# Side-chain replacements in a minibinder against a putative Zn-ribbon and HTH transcriptional regulator

The target was a putative Zn-ribbon and HTH transcriptional regulator from Clostridiaceae.

Target sequence: MYCYTMAYSLQCVLRELLMWTDISSEHPIFVKTVAKLSKKDLPKSIVEELKKLNKSFEELNMNAKEQLTNAQNSVAQPTMCGYMNQAKMLLNEFGRLNRIWIGLIKEIMKYGKDDKVWQTLLSHIEEEQIYMDRLFHTLYMQI

Starting binder: DDKVEKLLEKLADFLTEEDRQFFKESSKALDEDGIVDLEATRAFVQGWKKKTREFMKELQKFLDE

Folding the sequences together gives this model.
């Protein structure tokens, strides 16, 4: 009984992780590109943090893909609790990375305060990342 | 430079208040009820994501300059 419910809920969680890590990996690159083209002169340390976040979210995306594939192929075999624990670990890691990212977004907002389009871009990305924080906290508590 | 500025101004056309409102309302529903329609949010987000990826490709053409 619980295995069917947990397996269905688990695949939904992994699908959300897959989509949102893909999106979250792209956001630091988008910000870096717009900053360069609009001459925001971000400190080198911030640019390196953007690159690290891109790679960290890409790595998490790859881990989510692997776990989704493994969960789909484990029809009658064992360790559904093991798969659920691994999904919880991915949700926690996403939360950790995302809080670093939201903090970095707020730091980046200190640059180009007179550029309305730039500030609007950062505000939209921040709102998306705040939604992801809420979503994945909720999913973690439900599984 | 003028082409880049005009392209960046078009970015505002993709960054609508409707998109922000969608995420704010979804976050509120999560906080209050713990319930969100994952298929609806996926469909909305994937449409927006496709547009931003196309825009990003246009921006990257200028990085070689």
């Amino acid at each position: 009984m619980y295995c069917y419910t947990m397996a269905y809920s688990l695949q939904c969680v992994l699908r959300e992780l897959l989509m949102w890590t893909d999106i979250s990996s792209e956001h630091p690159i988008f910000v870096k590109t717009v900053a360069k083209l609009s001459k925001k002169d971000l400190p080198k340390s911030i640019v390196e943090e953007l690159k690290k976040l891109n790679k960290s979210f890409e790595e998490l995306n790859m881990n989510a893909k692997e776990q989704l594939t493994n969960a789909q192929n484990s029809v009658a075999q064992p360790t559904m609790c093991g798969y659920m624990n691994q999904a919880k670990m991915l949700l926690n890691e996403f939360g950790r990375l995302n809080r670093i990212w939201i903090g970095l977004i707020k730091e980046i907002m200190k640059y180009g305060k007179d550029d309305k389009v730039w500030q609007t871009l950062l505000s939209h990305i921040e709102e998306e990342q705040i939604y992801m924080d809420r979503l994945f906290h909720t999913l973690y508590m439900q599984i | 430079d003028d082409k880049v500025e005009k392209l960046l101004e078009k970015l505002a056309d993709f960054l609508t208040e409707e998109d922000r409102q969608f995420f704010k309302e979804s976050s509120k529903a999560l906080d209050e009820d713990g319930i969100v329609d994952l298929e609806a949010t996926r469909a909305f987000v994937q449409g927006w994501k496709k547009k931003t990826r196309e825009f990003m490709k246009e921006l990257q053409k200028f990085l070689d300059e």

All structures and effects on binding reported here came from computation, not experiment.

## Leu38 to Arg

In simulations, replacing Leu38 with Arg in the binder's second helix gave less favorable binding than the starting design, which remained the template. Leu had rested against target Glu16, whereas Arg only grazed target Cys12, so its charge apparently found no partner.

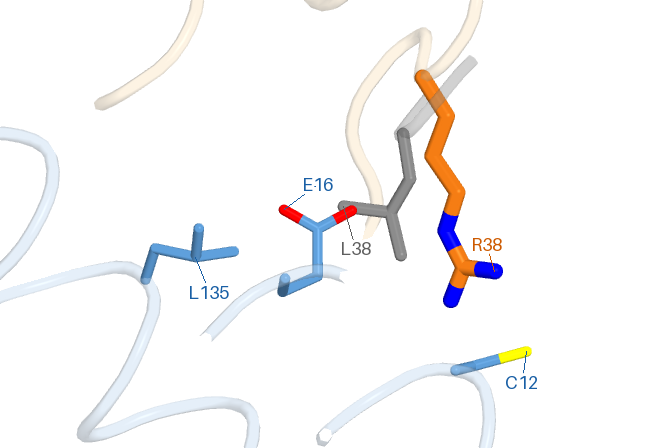
Leu38 to Arg near target Cys12, Glu16 and Leu135, with the old side chain gray, the new one orange and target residues blue. Each close-up shows one of several predicted models, with close polar atoms joined by dashes; the text follows the consensus of the predictions, so the two can differ.

## Thr16 to Ile, Leu30 to Phe, Thr41 to Val and Met56 to Ile

This design's predicted association was stronger than the template's, and all four replacements were carried forward. In the first helix, position 16 exchanged a backbone hydrogen bond to target His124 for packing against Thr120. In the loop, Phe30 kept target Tyr131, Arg134 and Leu135 but lost Thr138. In the second helix, Val41 still skimmed target Tyr131, and Ile56 retained only target Phe30. No replacement could be credited individually.

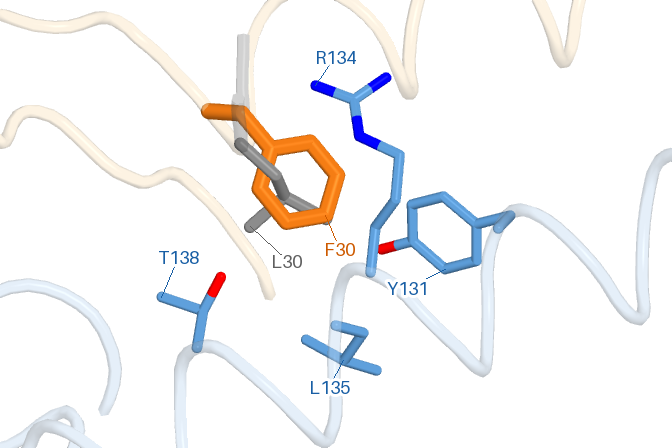
Leu30 to Phe with target Tyr131, Arg134, Leu135 and Thr138.

## Leu8 to Ala, Leu15 to Ile, Ile16 to Tyr and Phe22 to Ala

These first-helix replacements were predicted to reduce affinity greatly relative to the template, and were dropped. The original residues had covered target Val34, Leu121 and His124, Thr120, and Trp20, Glu128 and Tyr131, respectively. The new design could not be placed reliably, perhaps because the alanines removed too much hydrophobic surface.

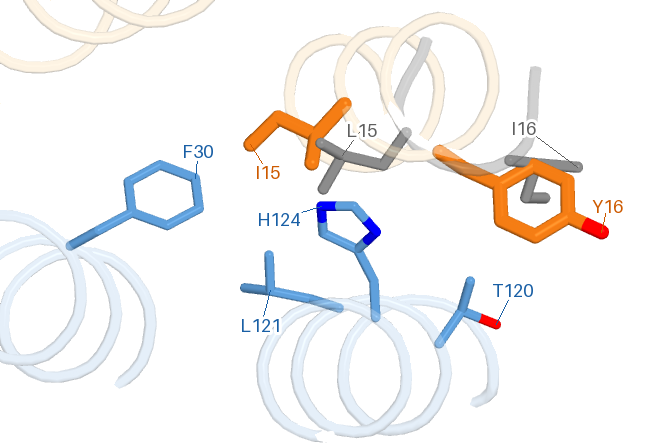
Leu15 to Ile and Ile16 to Tyr with target Phe30, Thr120, Leu121 and His124.

## Gly34 to Leu, Ile35 to Val, Glu39 to Trp and Arg53 to Glu

The simulated complex was far less favorable than the template's, and the design was discarded. Loop positions 34 and 35 and second-helix position 39 hardly engaged the target before or after. Arg53, further along that helix, had formed salt bridges with target Asp22 and Glu26. Glu instead set a negative charge beside Glu26, a plausible contributor, although the binder also shifted position.

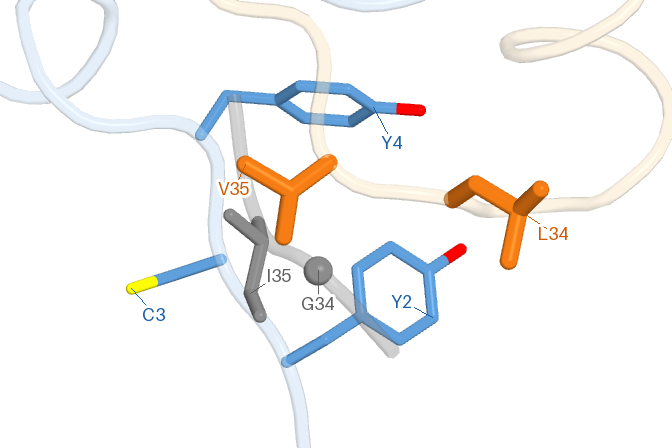
Ile35 to Val and Gly34 to Leu with target Tyr2, Cys3 and Tyr4.

## Val4 to Ile, Ala29 to Gln, Leu38 to Ile and Leu63 to Ser

Modelled binding was much weaker than for the template, which was retained. Ile4 and Ile38 preserved their predecessors' contacts, while first-helix Gln29 lost a faint one with target Tyr131. Near the binder's C-terminus, Leu63 had lain against target Thr33, Lys36 and Leu37. Small, polar Ser scarcely reached them, which may have contributed.

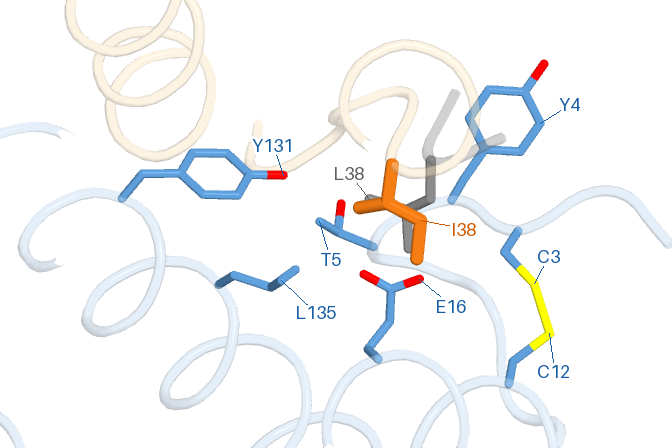
Leu38 to Ile with nearby target residues, including Glu16 and Leu135.

## Lys49 to His

Lys49 to His, in the second helix, was predicted to enhance affinity and entered the template. Lys had contacted target Ile23. His kept that contact, reached target Phe30 and hydrogen-bonded to Glu26. Its polar ring probably suited this boundary between hydrophobic and acidic surface.

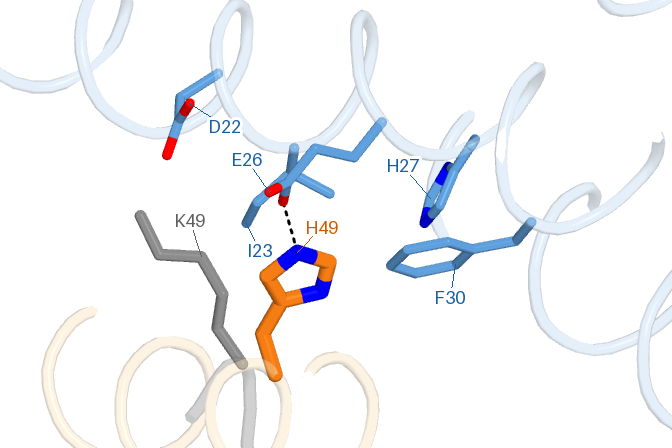
Lys49 to His with target Asp22, Ile23, Glu26, His27 and Phe30.

## Leu38 to Arg

On the updated template, Leu38 to Arg bound about as favorably as Leu in simulations and was not adopted. Arg kept Leu's contacts with target Glu16 and Leu135 and added a salt bridge to Glu16. Binder Glu39 now also lay near Glu16, possibly offsetting that attraction.

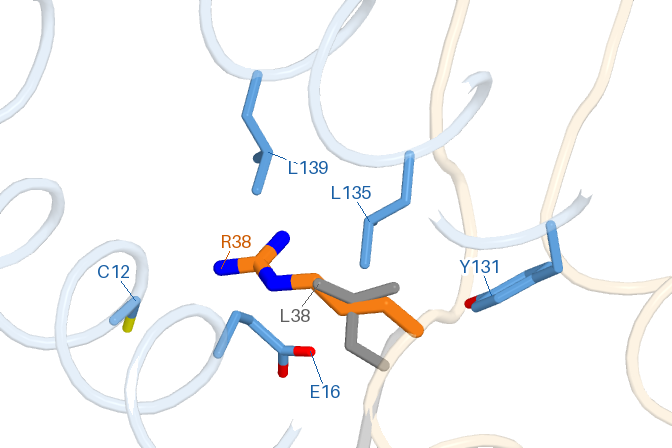
Leu38 to Arg with target Cys12, Glu16, Tyr131, Leu135 and Leu139.

## Leu11 to Ile, Phe22 to Leu, Ile56 to Leu and Gln60 to Ala

The computed interaction was far weaker than the template's, and the set was dropped. Ile11 gained target Phe30 and Leu121, and Leu56 added Ile29. However, Leu22 lost target Glu128, and second-helix Ala60 gave up Gln's hydrogen bond and packing with target Thr33. The losses may have outweighed the new hydrophobic contacts.

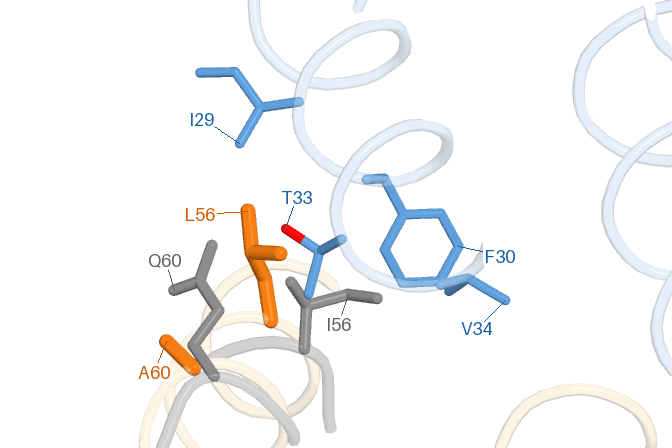
Ile56 to Leu and Gln60 to Ala with target Ile29, Phe30, Thr33 and Val34.

## Glu9 to Thr, Phe30 to Val, Asp33 to Asn and Arg42 to Pro

These replacements were expected to lower affinity, so the template stood. First-helix position 9 and loop position 33 had been marginal contacts. Val30 no longer reached target Tyr131, Arg134 or Leu135. Pro42 removed a salt bridge to target Glu16 and most contact with Met19, and could have distorted the second helix.

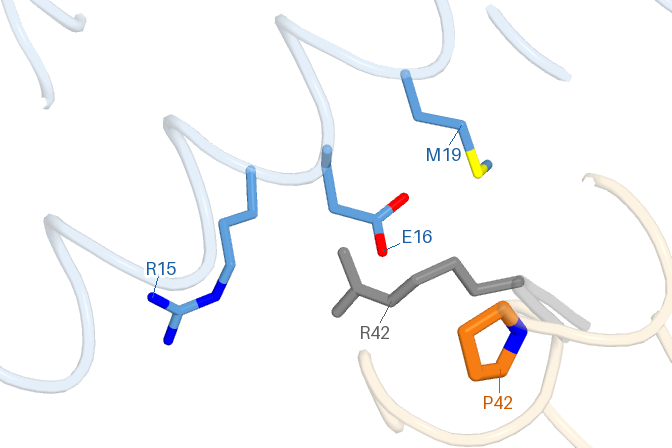
Arg42 to Pro with target Arg15, Glu16 and Met19.

## Gln60 to Arg

In simulations, the Gln60 to Arg design bound about as favorably as the template and was not kept. Both long, polar side chains lay against target Thr33 and hydrogen-bonded to it, suggesting that either could fill this role.

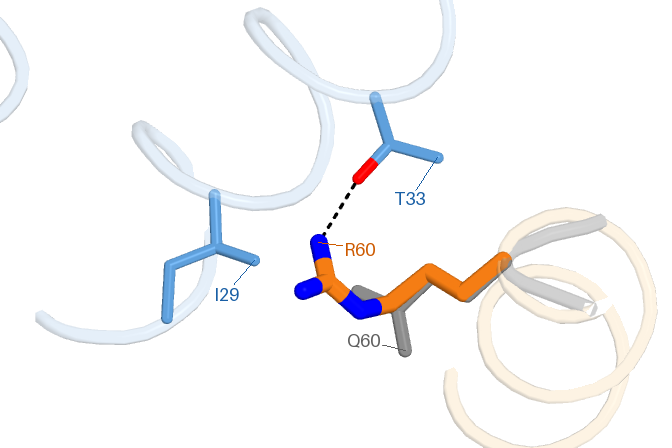
Gln60 to Arg with target Ile29 and Thr33.

## Glu9 to Lys

With Glu9 to Lys, predicted binding was about as strong as the template's, and Glu stayed. Both residues only brushed target Val117, so charge apparently mattered little here.

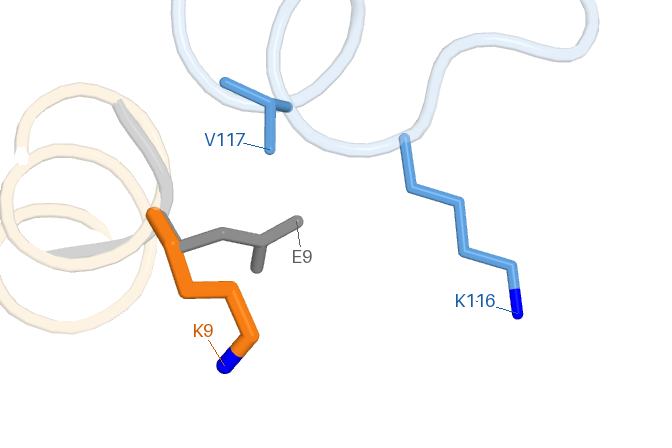
Glu9 to Lys with target Lys116 and Val117.

## Asp19 to Phe, Phe30 to Ile, Thr52 to Gln and Leu63 to Ile

This combination was predicted to reduce affinity sharply and was discarded. In the first helix, Phe19 lost Asp's hydrogen bond to target His124 and lay against Glu127. Ile30, like Val earlier, lost hold of the target's Tyr131 patch. Second-helix Gln52 gained a hydrogen bond to His124, and Ile63 preserved Leu's contacts, but these evidently did not compensate.

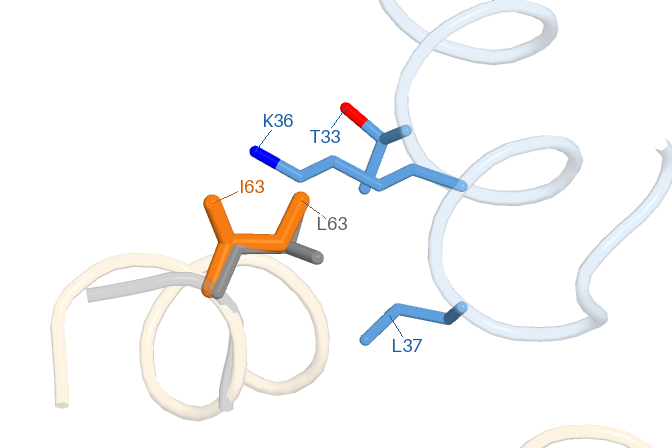
Leu63 to Ile with target Thr33, Lys36 and Leu37.

## Ala12 to Arg

Ala12 to Arg, in the first helix, bound about as favorably as the template in simulations and was not adopted. Arg kept target Val117 and Thr120, reached Lys116 and hydrogen-bonded to Thr120. Binder Ile16 lost its contact with Thr120, perhaps cancelling the gain.

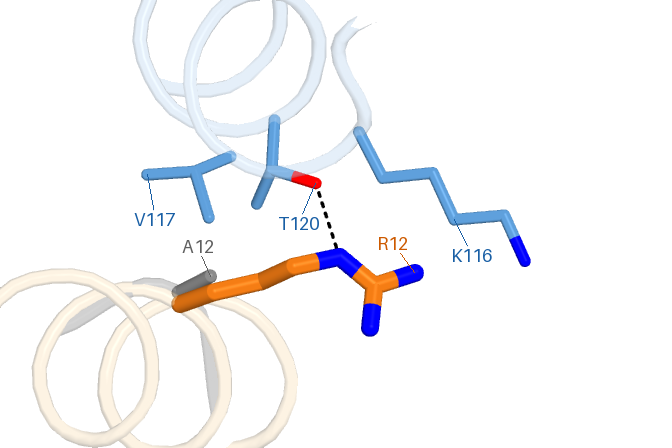
Ala12 to Arg with target Lys116, Val117 and Thr120.

## Leu11 to Ala

With Leu11 to Ala, modelled binding was far weaker than the template's, so Leu was retained. This first-helix Leu had only grazed target Val34, and Ala only grazed Leu121. Yet binder His49 lost target Phe30, Ile56 lost Thr33, and Gln60 lost its hydrogen bond to Thr33. Leu11 may therefore have helped to position the second helix.

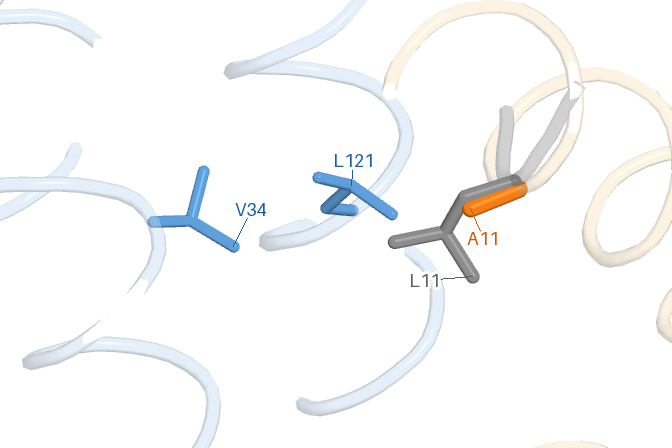
Leu11 to Ala with target Val34 and Leu121.

## Trp48 to Glu

Trp48 to Glu, in the second helix, was predicted to enhance affinity and was carried forward. In the template, Trp had made no persistent target contact. Glu lay against target His124 and hydrogen-bonded to it, which apparently outweighed its proximity to the like-charged target Glu128.

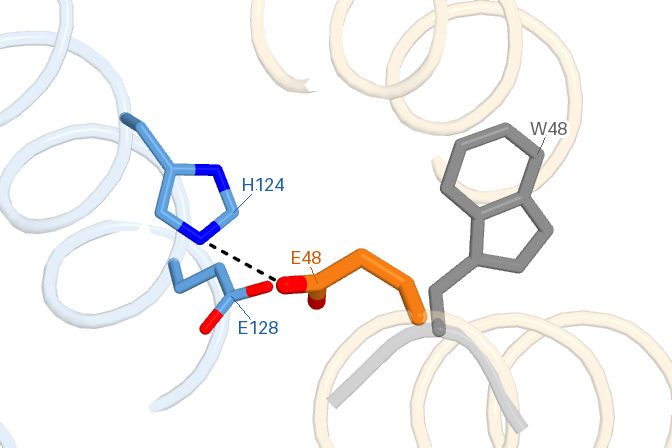
Trp48 to Glu with target His124 and Glu128.

## Leu38 to Arg

With Glu48 present, Leu38 to Arg bound about as favorably as the template in simulations, and Leu stayed. Arg kept target Leu135 but lost Glu16, which binder Arg42 now packed against. In none of these backgrounds did the charge bring a predicted advantage.

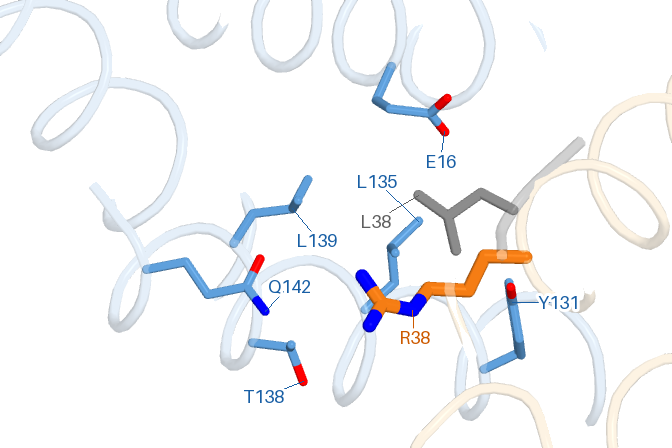
Leu38 to Arg with nearby target residues, including Glu16, Tyr131 and Leu135.

## Ala29 to Tyr

With Ala29 to Tyr, computed binding was weaker than the template's, and the replacement was dropped. Ala had skimmed target Tyr131, whereas Tyr made no lasting contact. Binder Phe22 and Ser26 also lost Tyr131, suggesting that the bulky ring disturbed neighboring packing.

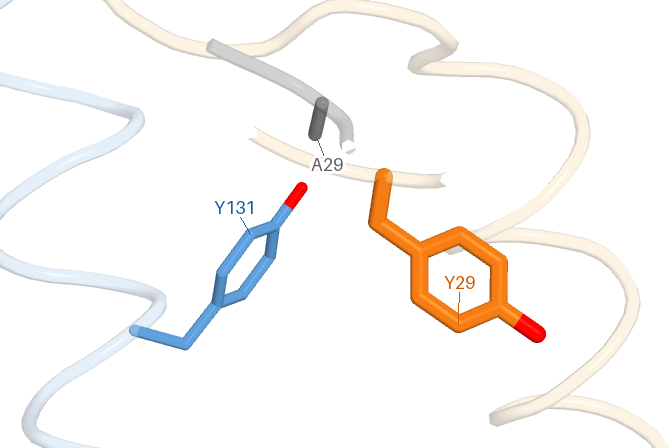
Ala29 to Tyr with target Tyr131.

## Val4 to Met

Val4 to Met, near the binder's N-terminus, was predicted to preserve affinity and was not adopted. Both hydrophobic side chains met target Leu37, and the extra length added no new partner.

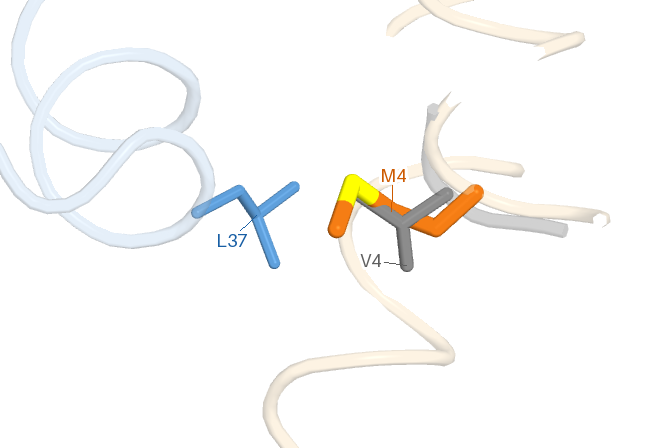
Val4 to Met with target Leu37.

## Glu25 to Leu

In simulations, Glu25 to Leu bound about as favorably as the template, which was left unchanged. Neither residue at this first-helix position engaged the target consistently, which probably explained the indifference.

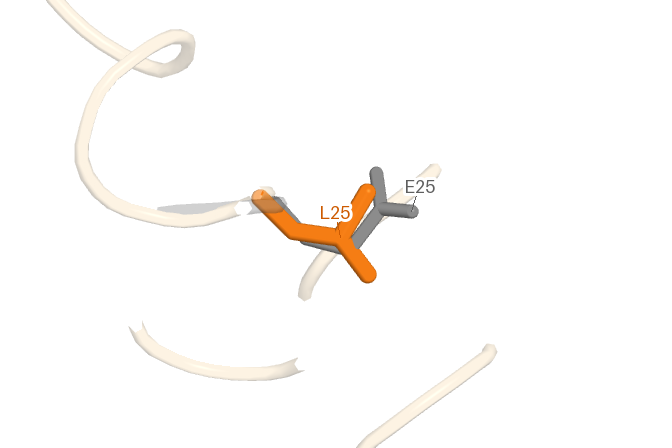
Glu25 to Leu, with no target residue close enough to be drawn.

## Final design and target preferences

The best design carried Ile16, Phe30, Val41, Glu48, His49 and Ile56. It was predicted to bind far more favorably than the starting binder, with a confidently modelled interface.

Final binder: DDKVEKLLEKLADFLIEEDRQFFKESSKAFDEDGIVDLEAVRAFVQGEHKKTREFIKELQKFLDE

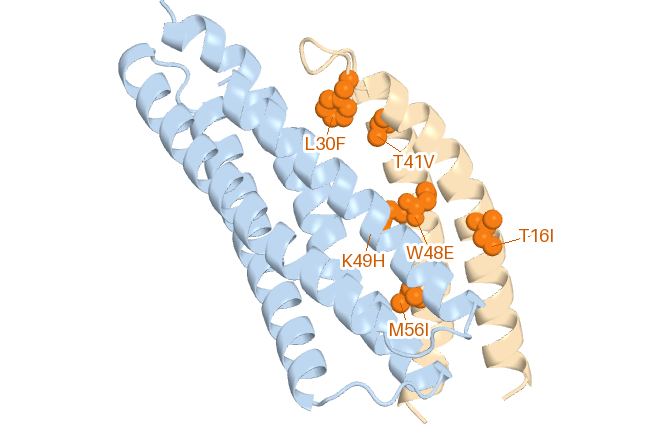
The final complex, with the target pale blue, the binder pale orange and side chains that differ from the start as orange spheres.

The predictions favored hydrophobic coverage by both helices and the loop. Binder Val4, Leu59 and Leu63 met target Leu37, Leu8 and Leu15 covered Val34, Val117 and Leu121, and Thr52 and Ile56 lay against target Phe30. Binder Phe22 and Phe30 flanked target Tyr131, with Leu38 on Leu135.

Polar side chains were favored where they had partners. The clearest cases, each tested alone, were binder His49 beside target Ile23, Glu26 and Phe30, and binder Glu48 at target His124. Binder Asp19 also bonded to His124, Arg42 paired with target Glu16, Arg53 with Asp22 and Glu26, and Gln or Arg at position 60 with Thr33.

The predictions argued against shrinking binder Leu11 or placing Tyr at 29, and showed no benefit from Arg at 12 or 38. Ala at 8, 22 or 60, Val or Ile at 30, Pro at 42, Glu at 53 and Ser at 63 also appeared best avoided, although each was tested only alongside other replacements.